Target, a bacterial ubiquitin-like domain-containing protein: MLVPLYGFLKGDTLGLIVLVDDHQPVRDITASLQQAAAPRVPPASHASVYFKGKRLEPHLTVGQAGLEPLDRVDVVPEEGDGV

Starting nanobody: DVQLVESGGGLVQAGGSLRVSCAASGRTLGIFGMGWFRQAPGKEREFVAAIFSYDDKTYYADSVKGRFTISRDSAKNTVYLQMNSLKPEDTAVYYCAAMLAYPPGGYSRPESYNYWGQGTQVTVSS

Backbone model:
Amino acid sequence: MLVPLYGFLKGDTLGLIVLVDDHQPVRDITASLQQAAAPRVPPASHASVYFKGKRLEPHLTVGQAGLEPLDRVDVVPEEGDGV
Amino acid sequence: DVQLVESGGGLVQAGGSLRVSCAASGRTLGIFGMGWFRQAPGKEREFVAAIFSYDDKTYYADSVKGRFTISRDSAKNTVYLQMNSLKPEDTAVYYCAAMLAYPPGGYSRPESYNYWGQGTQVTVSS
Repeated sequence: MLVPLYGFLKGDTLGLIVLVDDHQPVRDITASLQQAAAPRVPPASHASVYFKGKRLEPHLTVGQAGLEPLDRVDVVPEEGDGV
Repeated sequence: DVQLVESGGGLVQAGGSLRVSCAASGRTLGIFGMGWFRQAPGKEREFVAAIFSYDDKTYYADSVKGRFTISRDSAKNTVYLQMNSLKPEDTAVYYCAAMLAYPPGGYSRPESYNYWGQGTQVTVSS
């Protein structure tokens, strides 16, 4: 089932609506949002997804994480990549 | 990494019909929407039509409403533009475009689209 999410990438000036599937792992949200925001924000190798202030486990599916249409997620690149 | 390949362009008499197709390949999961733009020589690229993956909602430029129909086949990752009642003014290169994420209000703006095809020529003879 397709789930539109209201995504905010740290470092971007725009909130974007990204489309994911409820069977996709949460980590795919980072790929989708970073691709859509390039080149405004260069993609990072690793990024975390936050929902209601809590970091989501990247292997959980969108459905398992309880994400519903138009839920807000924040994507934060991880500084541990040496940047 | 989305590749878009248009096909189906050609020469057609005024009043005729033509269908162009756009096949998407690569990372196509999560494409928010796809659209068609066109550009005639000496003119700016202009919006023609768009369709959103979530709800199949469609949008058209006023100049094509009632004559053109955009549709998609999600199983084939393909978008179609059926062009009826063609006029010489419809002569242009038609470009397919894909939008990865939607900035609200942006379906008619080229800047909202992340990937573009190479274009297919449509020529309508009088």

The site covered a largely hydrophobic strand of the target (Leu16 to Asp21), the neighbouring Leu2 and Pro4, nearby loops, and a helical face from Asp28 to Ala36. The nanobody met it with all three binding loops, CDR1, CDR2 and CDR3. Its residues are numbered sequentially, not by an antibody scheme. All structures and all gains or losses in binding were computed predictions, and none was checked by experiment. Each mutant was built on the baseline, the best design up to that point.

The first mutation was P103A in CDR3, where the binder's Pro103 only grazed target Leu16. The mutant ranked about the same as the starting design, which remained the baseline. Ala103 brushed target Gly15 and Leu16, so the proline ring seemed to add little here.

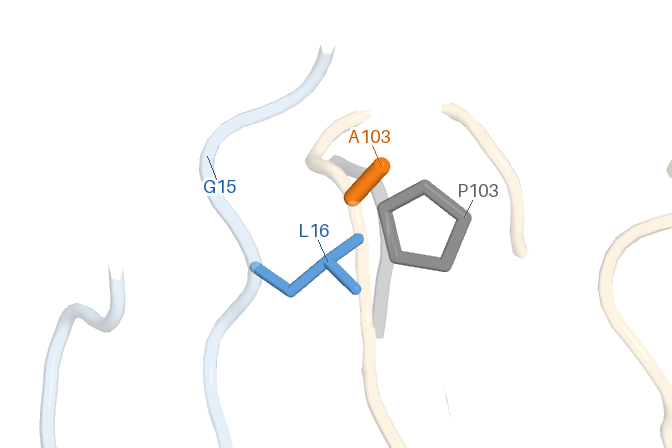
P103A beside target Gly15 and Leu16, with the old side chain gray, the new one orange and target residues blue. In every panel, a dashed line is a polar contact in that particular model; the text goes by what most predictions agree on, which may be fewer bonds.

L29R and Y54L came together. Leu29 in CDR1 had rested on target Gln24, and Tyr54 in CDR2 on Leu2, Pro4 and Leu19. The mutant ranked better and became the baseline. Both new residues kept those partners, and the binder's Phe32 gained contact with target Leu19. Leucine may have suited the hydrophobic patch, and arginine the polar surroundings of Gln24, but their contributions could not be separated.

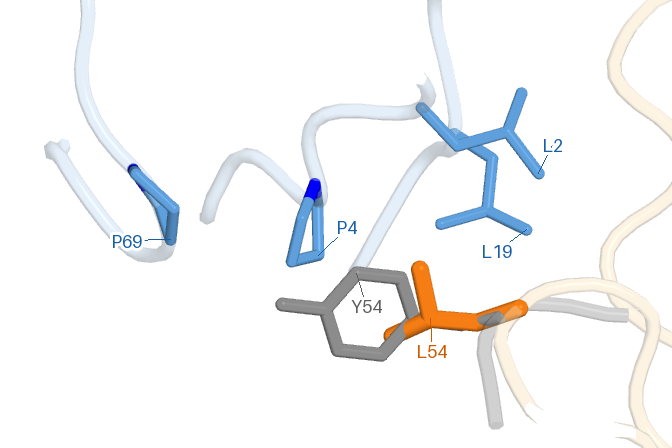
Y54L with target Leu2, Pro4, Leu19 and Pro69.

The next mutant paired R29Y with P104S. Arg29 had lain against target Gln24, and Pro104 in CDR3 against Leu14. By the model, it was far less likely to bind, and no reliable pose emerged. Losing a flexible charged side chain in one loop, or a rigid nonpolar ring in the other, could have been responsible.

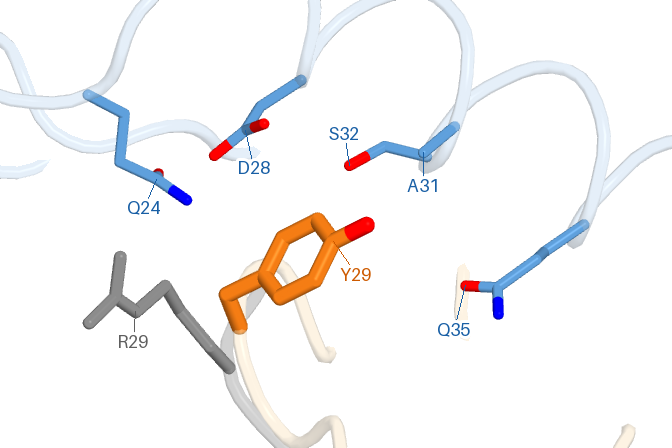
R29Y with target Gln24, Asp28, Ala31, Ser32 and Gln35.

I31V and F32L shrank adjacent CDR1 side chains. Ile31 had just reached target Leu19, while Phe32 covered Ile17 and Leu19. This pair ranked far worse, and the model could not place the nanobody with confidence. Leucine may have covered the strand less well than a broad aromatic ring, though F32L was not tested alone.

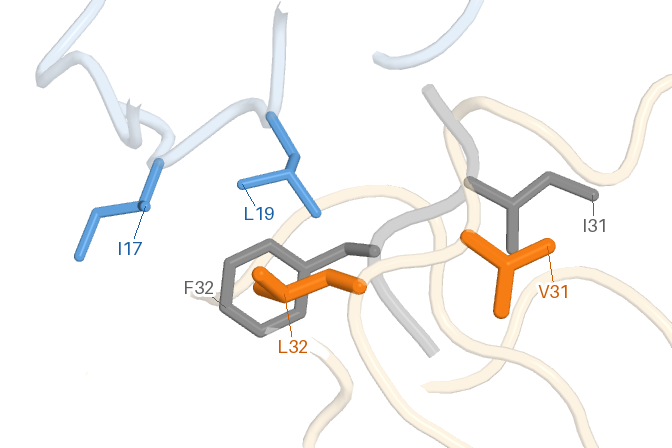
F32L and I31V with target Ile17 and Leu19.

G30P replaced a CDR1 glycine that had made only faint contact with target Leu19. The model rated the mutant more likely to bind, and it was adopted as the baseline. Pro30 packed against target Leu2 and Leu19. Its ring supplied nonpolar surface where there had been no side chain, and probably also steadied the loop by restricting the backbone.

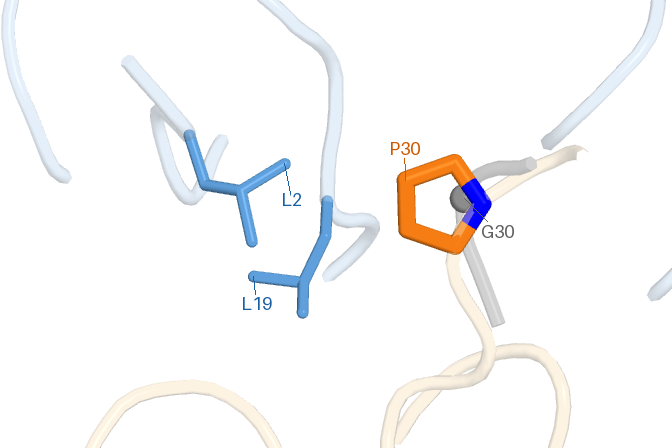
G30P with target Leu2 and Leu19.

F32I was combined with Y102L. Phe32 had sat over target Ile17 and Leu19, and Tyr102 in CDR3 had both leaned on Ile17 and formed a backbone-to-backbone hydrogen bond with it. The ranking was far worse, with no dependable pose. Two aromatic rings had been removed from around the same target residue, which may have left the strand poorly covered.

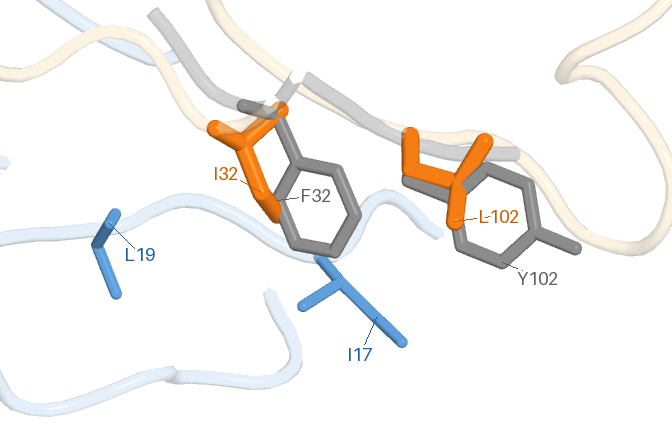
Y102L and F32I with target Ile17 and Leu19.

S53F and P103G followed. Ser53 in CDR2 had skimmed target Leu19, and in this baseline Pro103 packed against Leu16. The mutant ranked better, and both mutations were carried forward. Phe53 only brushed target Leu2 and Leu19, and Gly103 only brushed Gly15 and Leu16. Elsewhere, the binder's Arg29 settled against target Asp28 and Ala31, while Pro104 traded Ile17 for Leu14. The gain may therefore have come from a small reseating of the loops, though neither mutation could be credited alone.

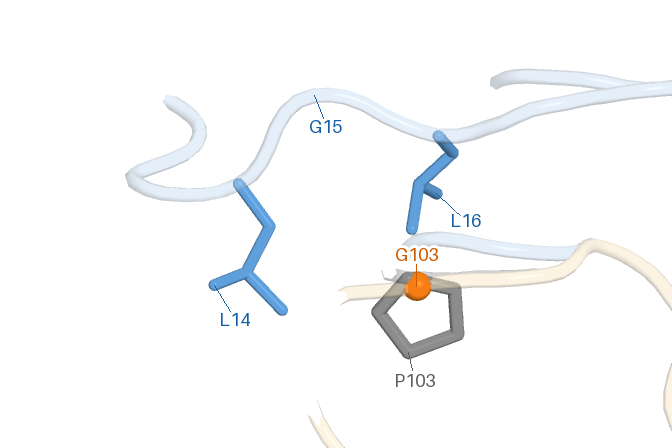
P103G with target Leu14, Gly15 and Leu16.

R27Q and P30I both fell in CDR1. Arg27 had hydrogen-bonded to target Gln35, and Pro30 by now nestled against Leu2, Leu19 and Val20. The pair ranked far worse. Gln27 kept the hydrogen bond, but Ile30 left the hydrophobic patch and merely grazed target Ser32 and Gln35. The binder's Arg29 also lost Asp28 and Ala31, and Phe32 lost Leu19. This suggested that the loop had shifted, plausibly for want of the proline.

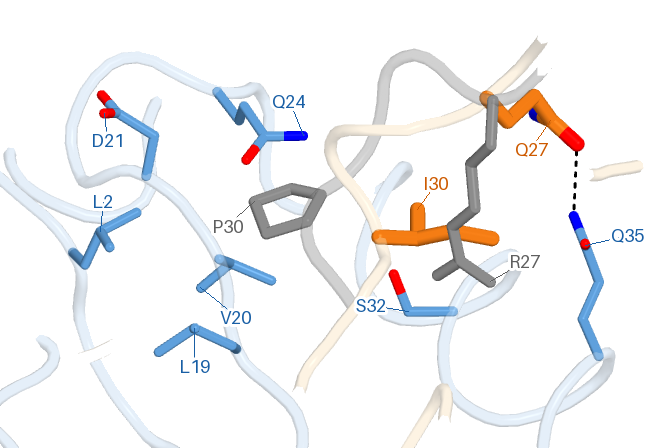
P30I and R27Q with target Leu2, Leu19, Val20, Ser32 and Gln35 among the surrounding residues.

P30I was then paired with A101L. Pro30 had contacted target Leu2, Leu19 and Val20, and Ala101 in CDR3 had fitted against Leu16 and Val18. Binding was far less likely, by the model, and no pose could be trusted. Leucine might have crowded a space suited to a methyl group, but P30I could also have accounted for the loss.

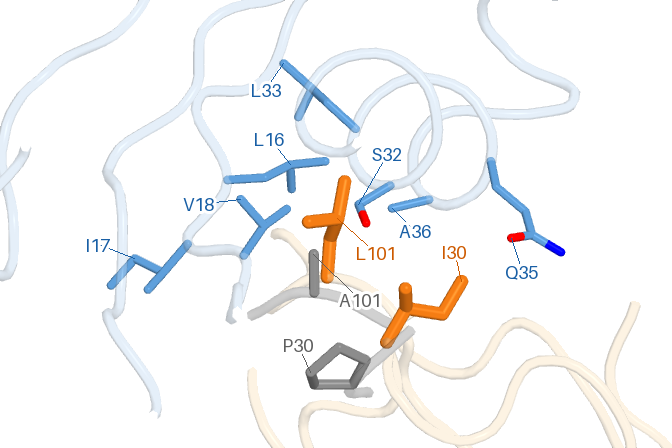
A101L and P30I, laid onto the baseline pose, with target Leu16, Val18, Ser32 and Ala36 among the residues drawn.

P104V was made alone, at the CDR3 proline that rested on target Leu14. It ranked far worse and gave no convincing pose. Valine is nonpolar and similar in size, so the important feature was probably proline's hold on the backbone.

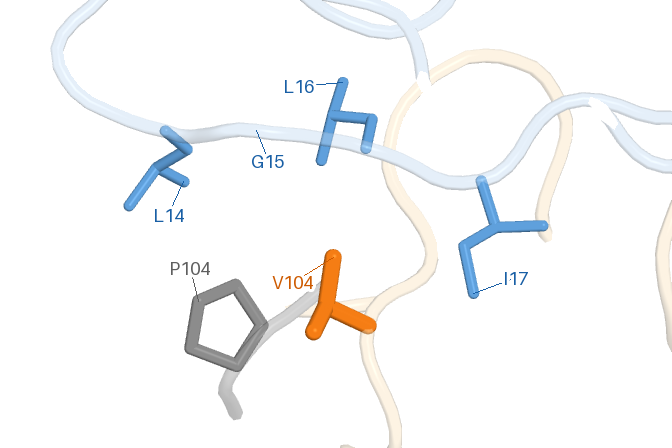
P104V, laid onto the baseline pose, with target Leu14, Gly15, Leu16 and Ile17.

G103I and N114H changed two parts of CDR3. Gly103 had lightly touched target Gly15 and Leu16, and Asn114 had hydrogen-bonded to the backbone of Ala36. The model judged this mutant far less likely to bind. Ile103 packed against target Leu14 and Leu16, and His114 kept the hydrogen bond while also packing on Ala36, but the binder's Pro104 lost Leu14. The bulky isoleucine may have displaced its neighbour, although the histidine could not be ruled out.

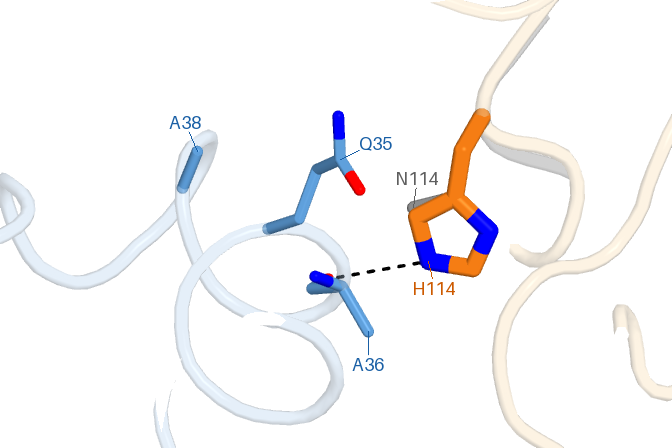
N114H with target Gln35, Ala36 and Ala38.

In the mutant carrying P30Y and F53L, the old Pro30 had packed against target Leu2, Leu19 and Val20, and Phe53 had skimmed Leu2 and Leu19. It ranked far worse. Leu53 kept the same light contacts, whereas Tyr30 lay against target Ser32. The binder's Arg29 came away from Asp28 and Ala31, and Ala101 from Val18. The resemblance to the R27Q and P30I mutant pointed toward position 30.

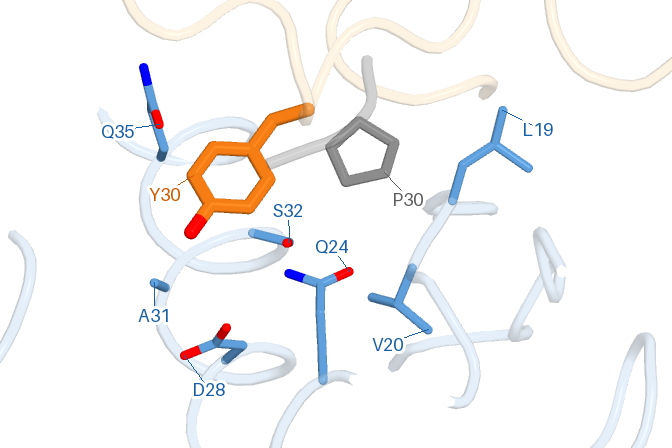
P30Y with target Leu19, Val20, Asp28, Ala31 and Ser32 among the surrounding residues.

Y102K replaced the tyrosine that met target Ile17 through both packing and a backbone hydrogen bond. The ranking was essentially unchanged, and the baseline kept Tyr102. Lys102 lost the packing but preserved the hydrogen bond, which needs no particular side chain. The ring thus appeared dispensable, at least with lysine in its place.

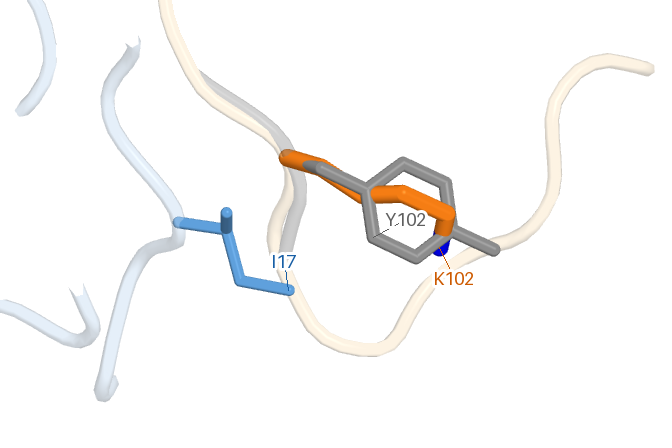
Y102K with target Ile17.

I31V returned alongside P104I. Ile31 had been at the fringe of target Leu19, and Pro104 against Leu14. The mutant ranked worse. Both replacements kept those contacts, yet the binder's Ala101 lost its packing on target Val18, and Tyr102 its packing on Ile17. That fitted a role for Pro104 in shaping CDR3, though the contacts did not explain why this pair lost less than P104V alone.

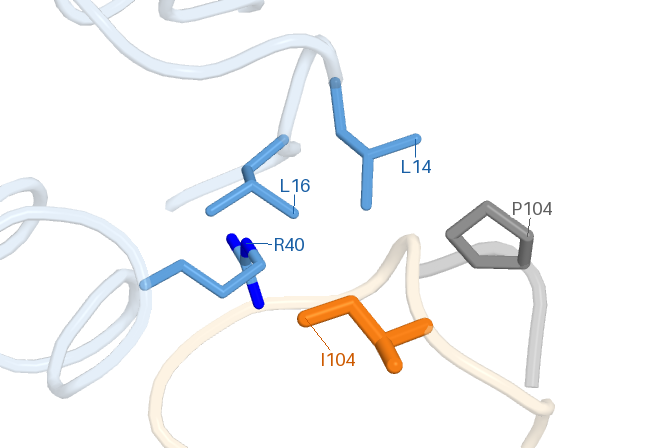
P104I with target Leu14, Leu16 and Arg40, the baseline binder laid onto the mutant's pose.

Y102V and N114M altered two residues that bonded to the target's backbone, Tyr102 at Ile17 and Asn114 at Ala36. By the model, the mutant was far less likely to bind, and its placement was uncertain. Methionine cannot donate a side-chain hydrogen bond as asparagine does, which offered one explanation. The branched valine may also have fitted poorly.

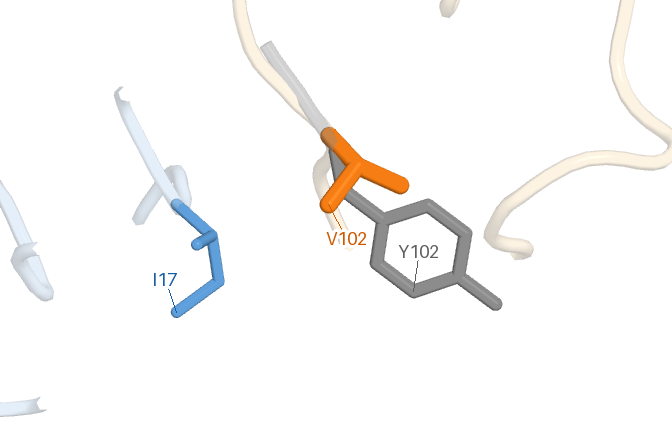
Y102V with target Ile17.

Y102F was joined by Y115R. Tyr102 had been paired with target Ile17, and Tyr115 in CDR3 had hydrogen-bonded to Gln35. The mutant ranked far worse, without a well-defined pose. Since Y102F removed only a hydroxyl at a position that had accepted lysine, Y115R was the likelier cause, but it was not isolated.

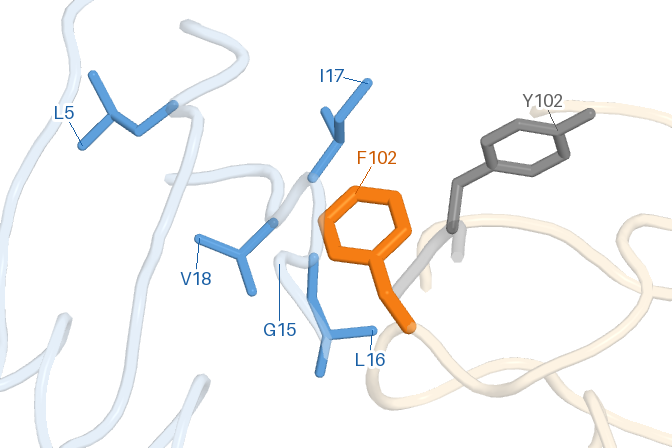
Y102F, laid onto the baseline pose, with target Leu5, Gly15, Leu16, Ile17 and Val18.

P30L was a single change to the proline seated on target Leu2, Leu19 and Val20. The model put it far behind the baseline. Leu30 lay against target Ser32, and the binder's Arg29 again lost Asp28 and Ala31. Replacing the proline was therefore enough to disturb its neighbour. Like isoleucine and tyrosine, leucine seemed unable to hold the loop in the shape that reached the hydrophobic patch.

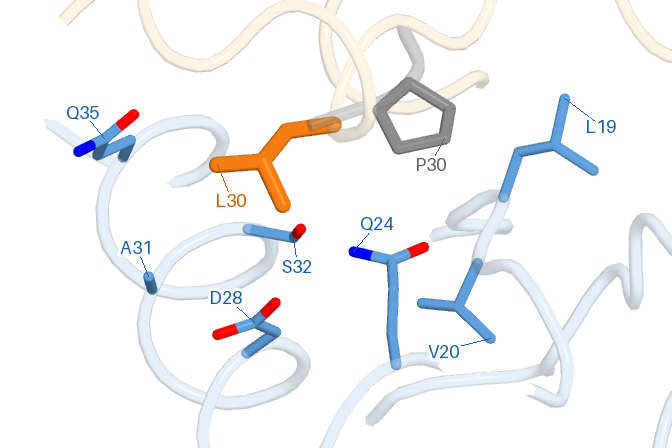
P30L with target Leu19, Val20, Asp28, Ala31 and Ser32 among the surrounding residues.

R29K was combined with A101L. Arg29 had rested on target Asp28 and Ala31, and Ala101 on Leu16 and Val18. The result ranked far worse, and the model settled on no clear pose. Lysine kept the positive charge, and A101L had now appeared in two such losses, so crowding at position 101 was a reasonable but unproven inference.

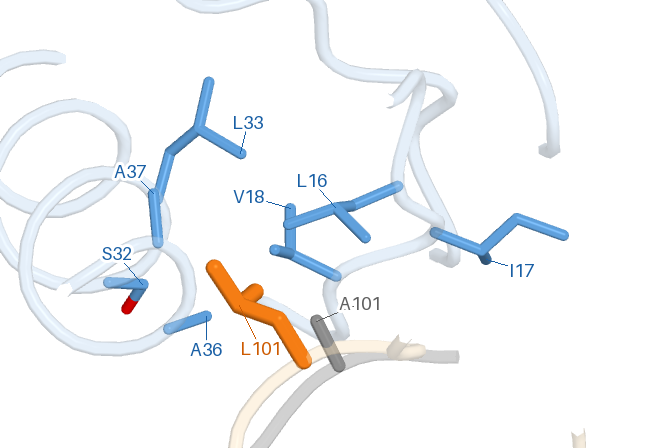
A101L, laid onto the baseline pose, with target Leu16, Val18, Leu33 and Ala36 among the residues drawn.

T28Y and L54V altered CDR1 and CDR2. The binder's Thr28 had made no persistent contact, while Leu54 packed against target Pro4 and Leu19. The mutant was far less likely to bind, by the model. Tyr28 found no lasting partner and Val54 kept both contacts, but the binder's Arg29 lost target Asp28. These modest changes did not explain so large a drop.

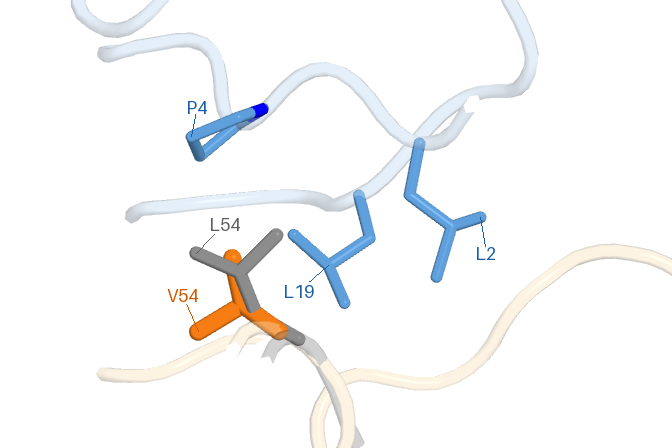
L54V with target Leu2, Pro4 and Leu19.

The best design overall carried L29R, G30P, S53F, Y54L and P103G. It ranked far better than the starting nanobody, and its interface was predicted with confidence.

Final nanobody: DVQLVESGGGLVQAGGSLRVSCAASGRTRPIFGMGWFRQAPGKEREFVAAIFFLDDKTYYADSVKGRFTISRDSAKNTVYLQMNSLKPEDTAVYYCAAMLAYGPGGYSRPESYNYWGQGTQVTVSS

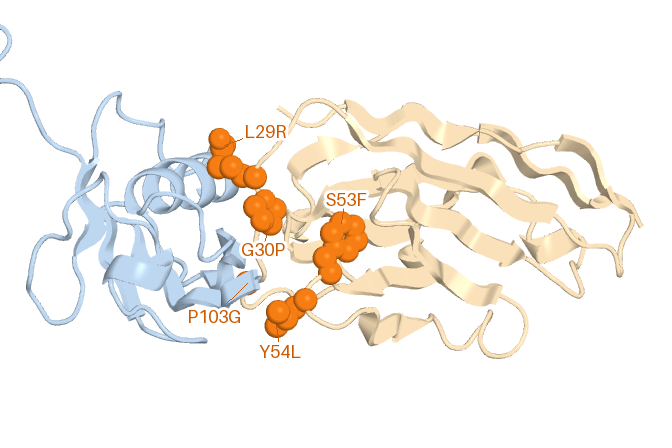
The whole final complex, with the target pale blue, the binder pale orange and side chains that differ from the start as orange spheres.

The predictions favored a binder that covered the target's hydrophobic strand with well-fitted nonpolar side chains. Pro30 lay on target Leu2, Leu19 and Val20, Phe32 on Ile17 and Leu19, Leu54 on Pro4 and Leu19, the small Ala101 on Leu16 and Val18, and Pro104 on Leu14. Position 102 supplied a backbone hydrogen bond to target Ile17 with either tyrosine or lysine. Along the helix, the favored design placed Arg29 against target Asp28 and Ala31, and Leu100 against Gln35 and Ala36. Side chains able to hydrogen-bond completed that face, with Arg27 and Tyr115 reaching target Gln35 and Asn114 reaching the Ala36 backbone.

The clearest changes to avoid were replacements of Pro30 and Pro104, where even a single hydrophobic substitution made binding far less likely in the model. On weaker evidence from paired mutations, the predictions also disfavored shrinking Phe32, enlarging Ala101, putting a bulky branched residue at 103, and exchanging Asn114 or Tyr115. Against this target, keeping the loops in shape appeared to matter more than adding hydrophobic bulk.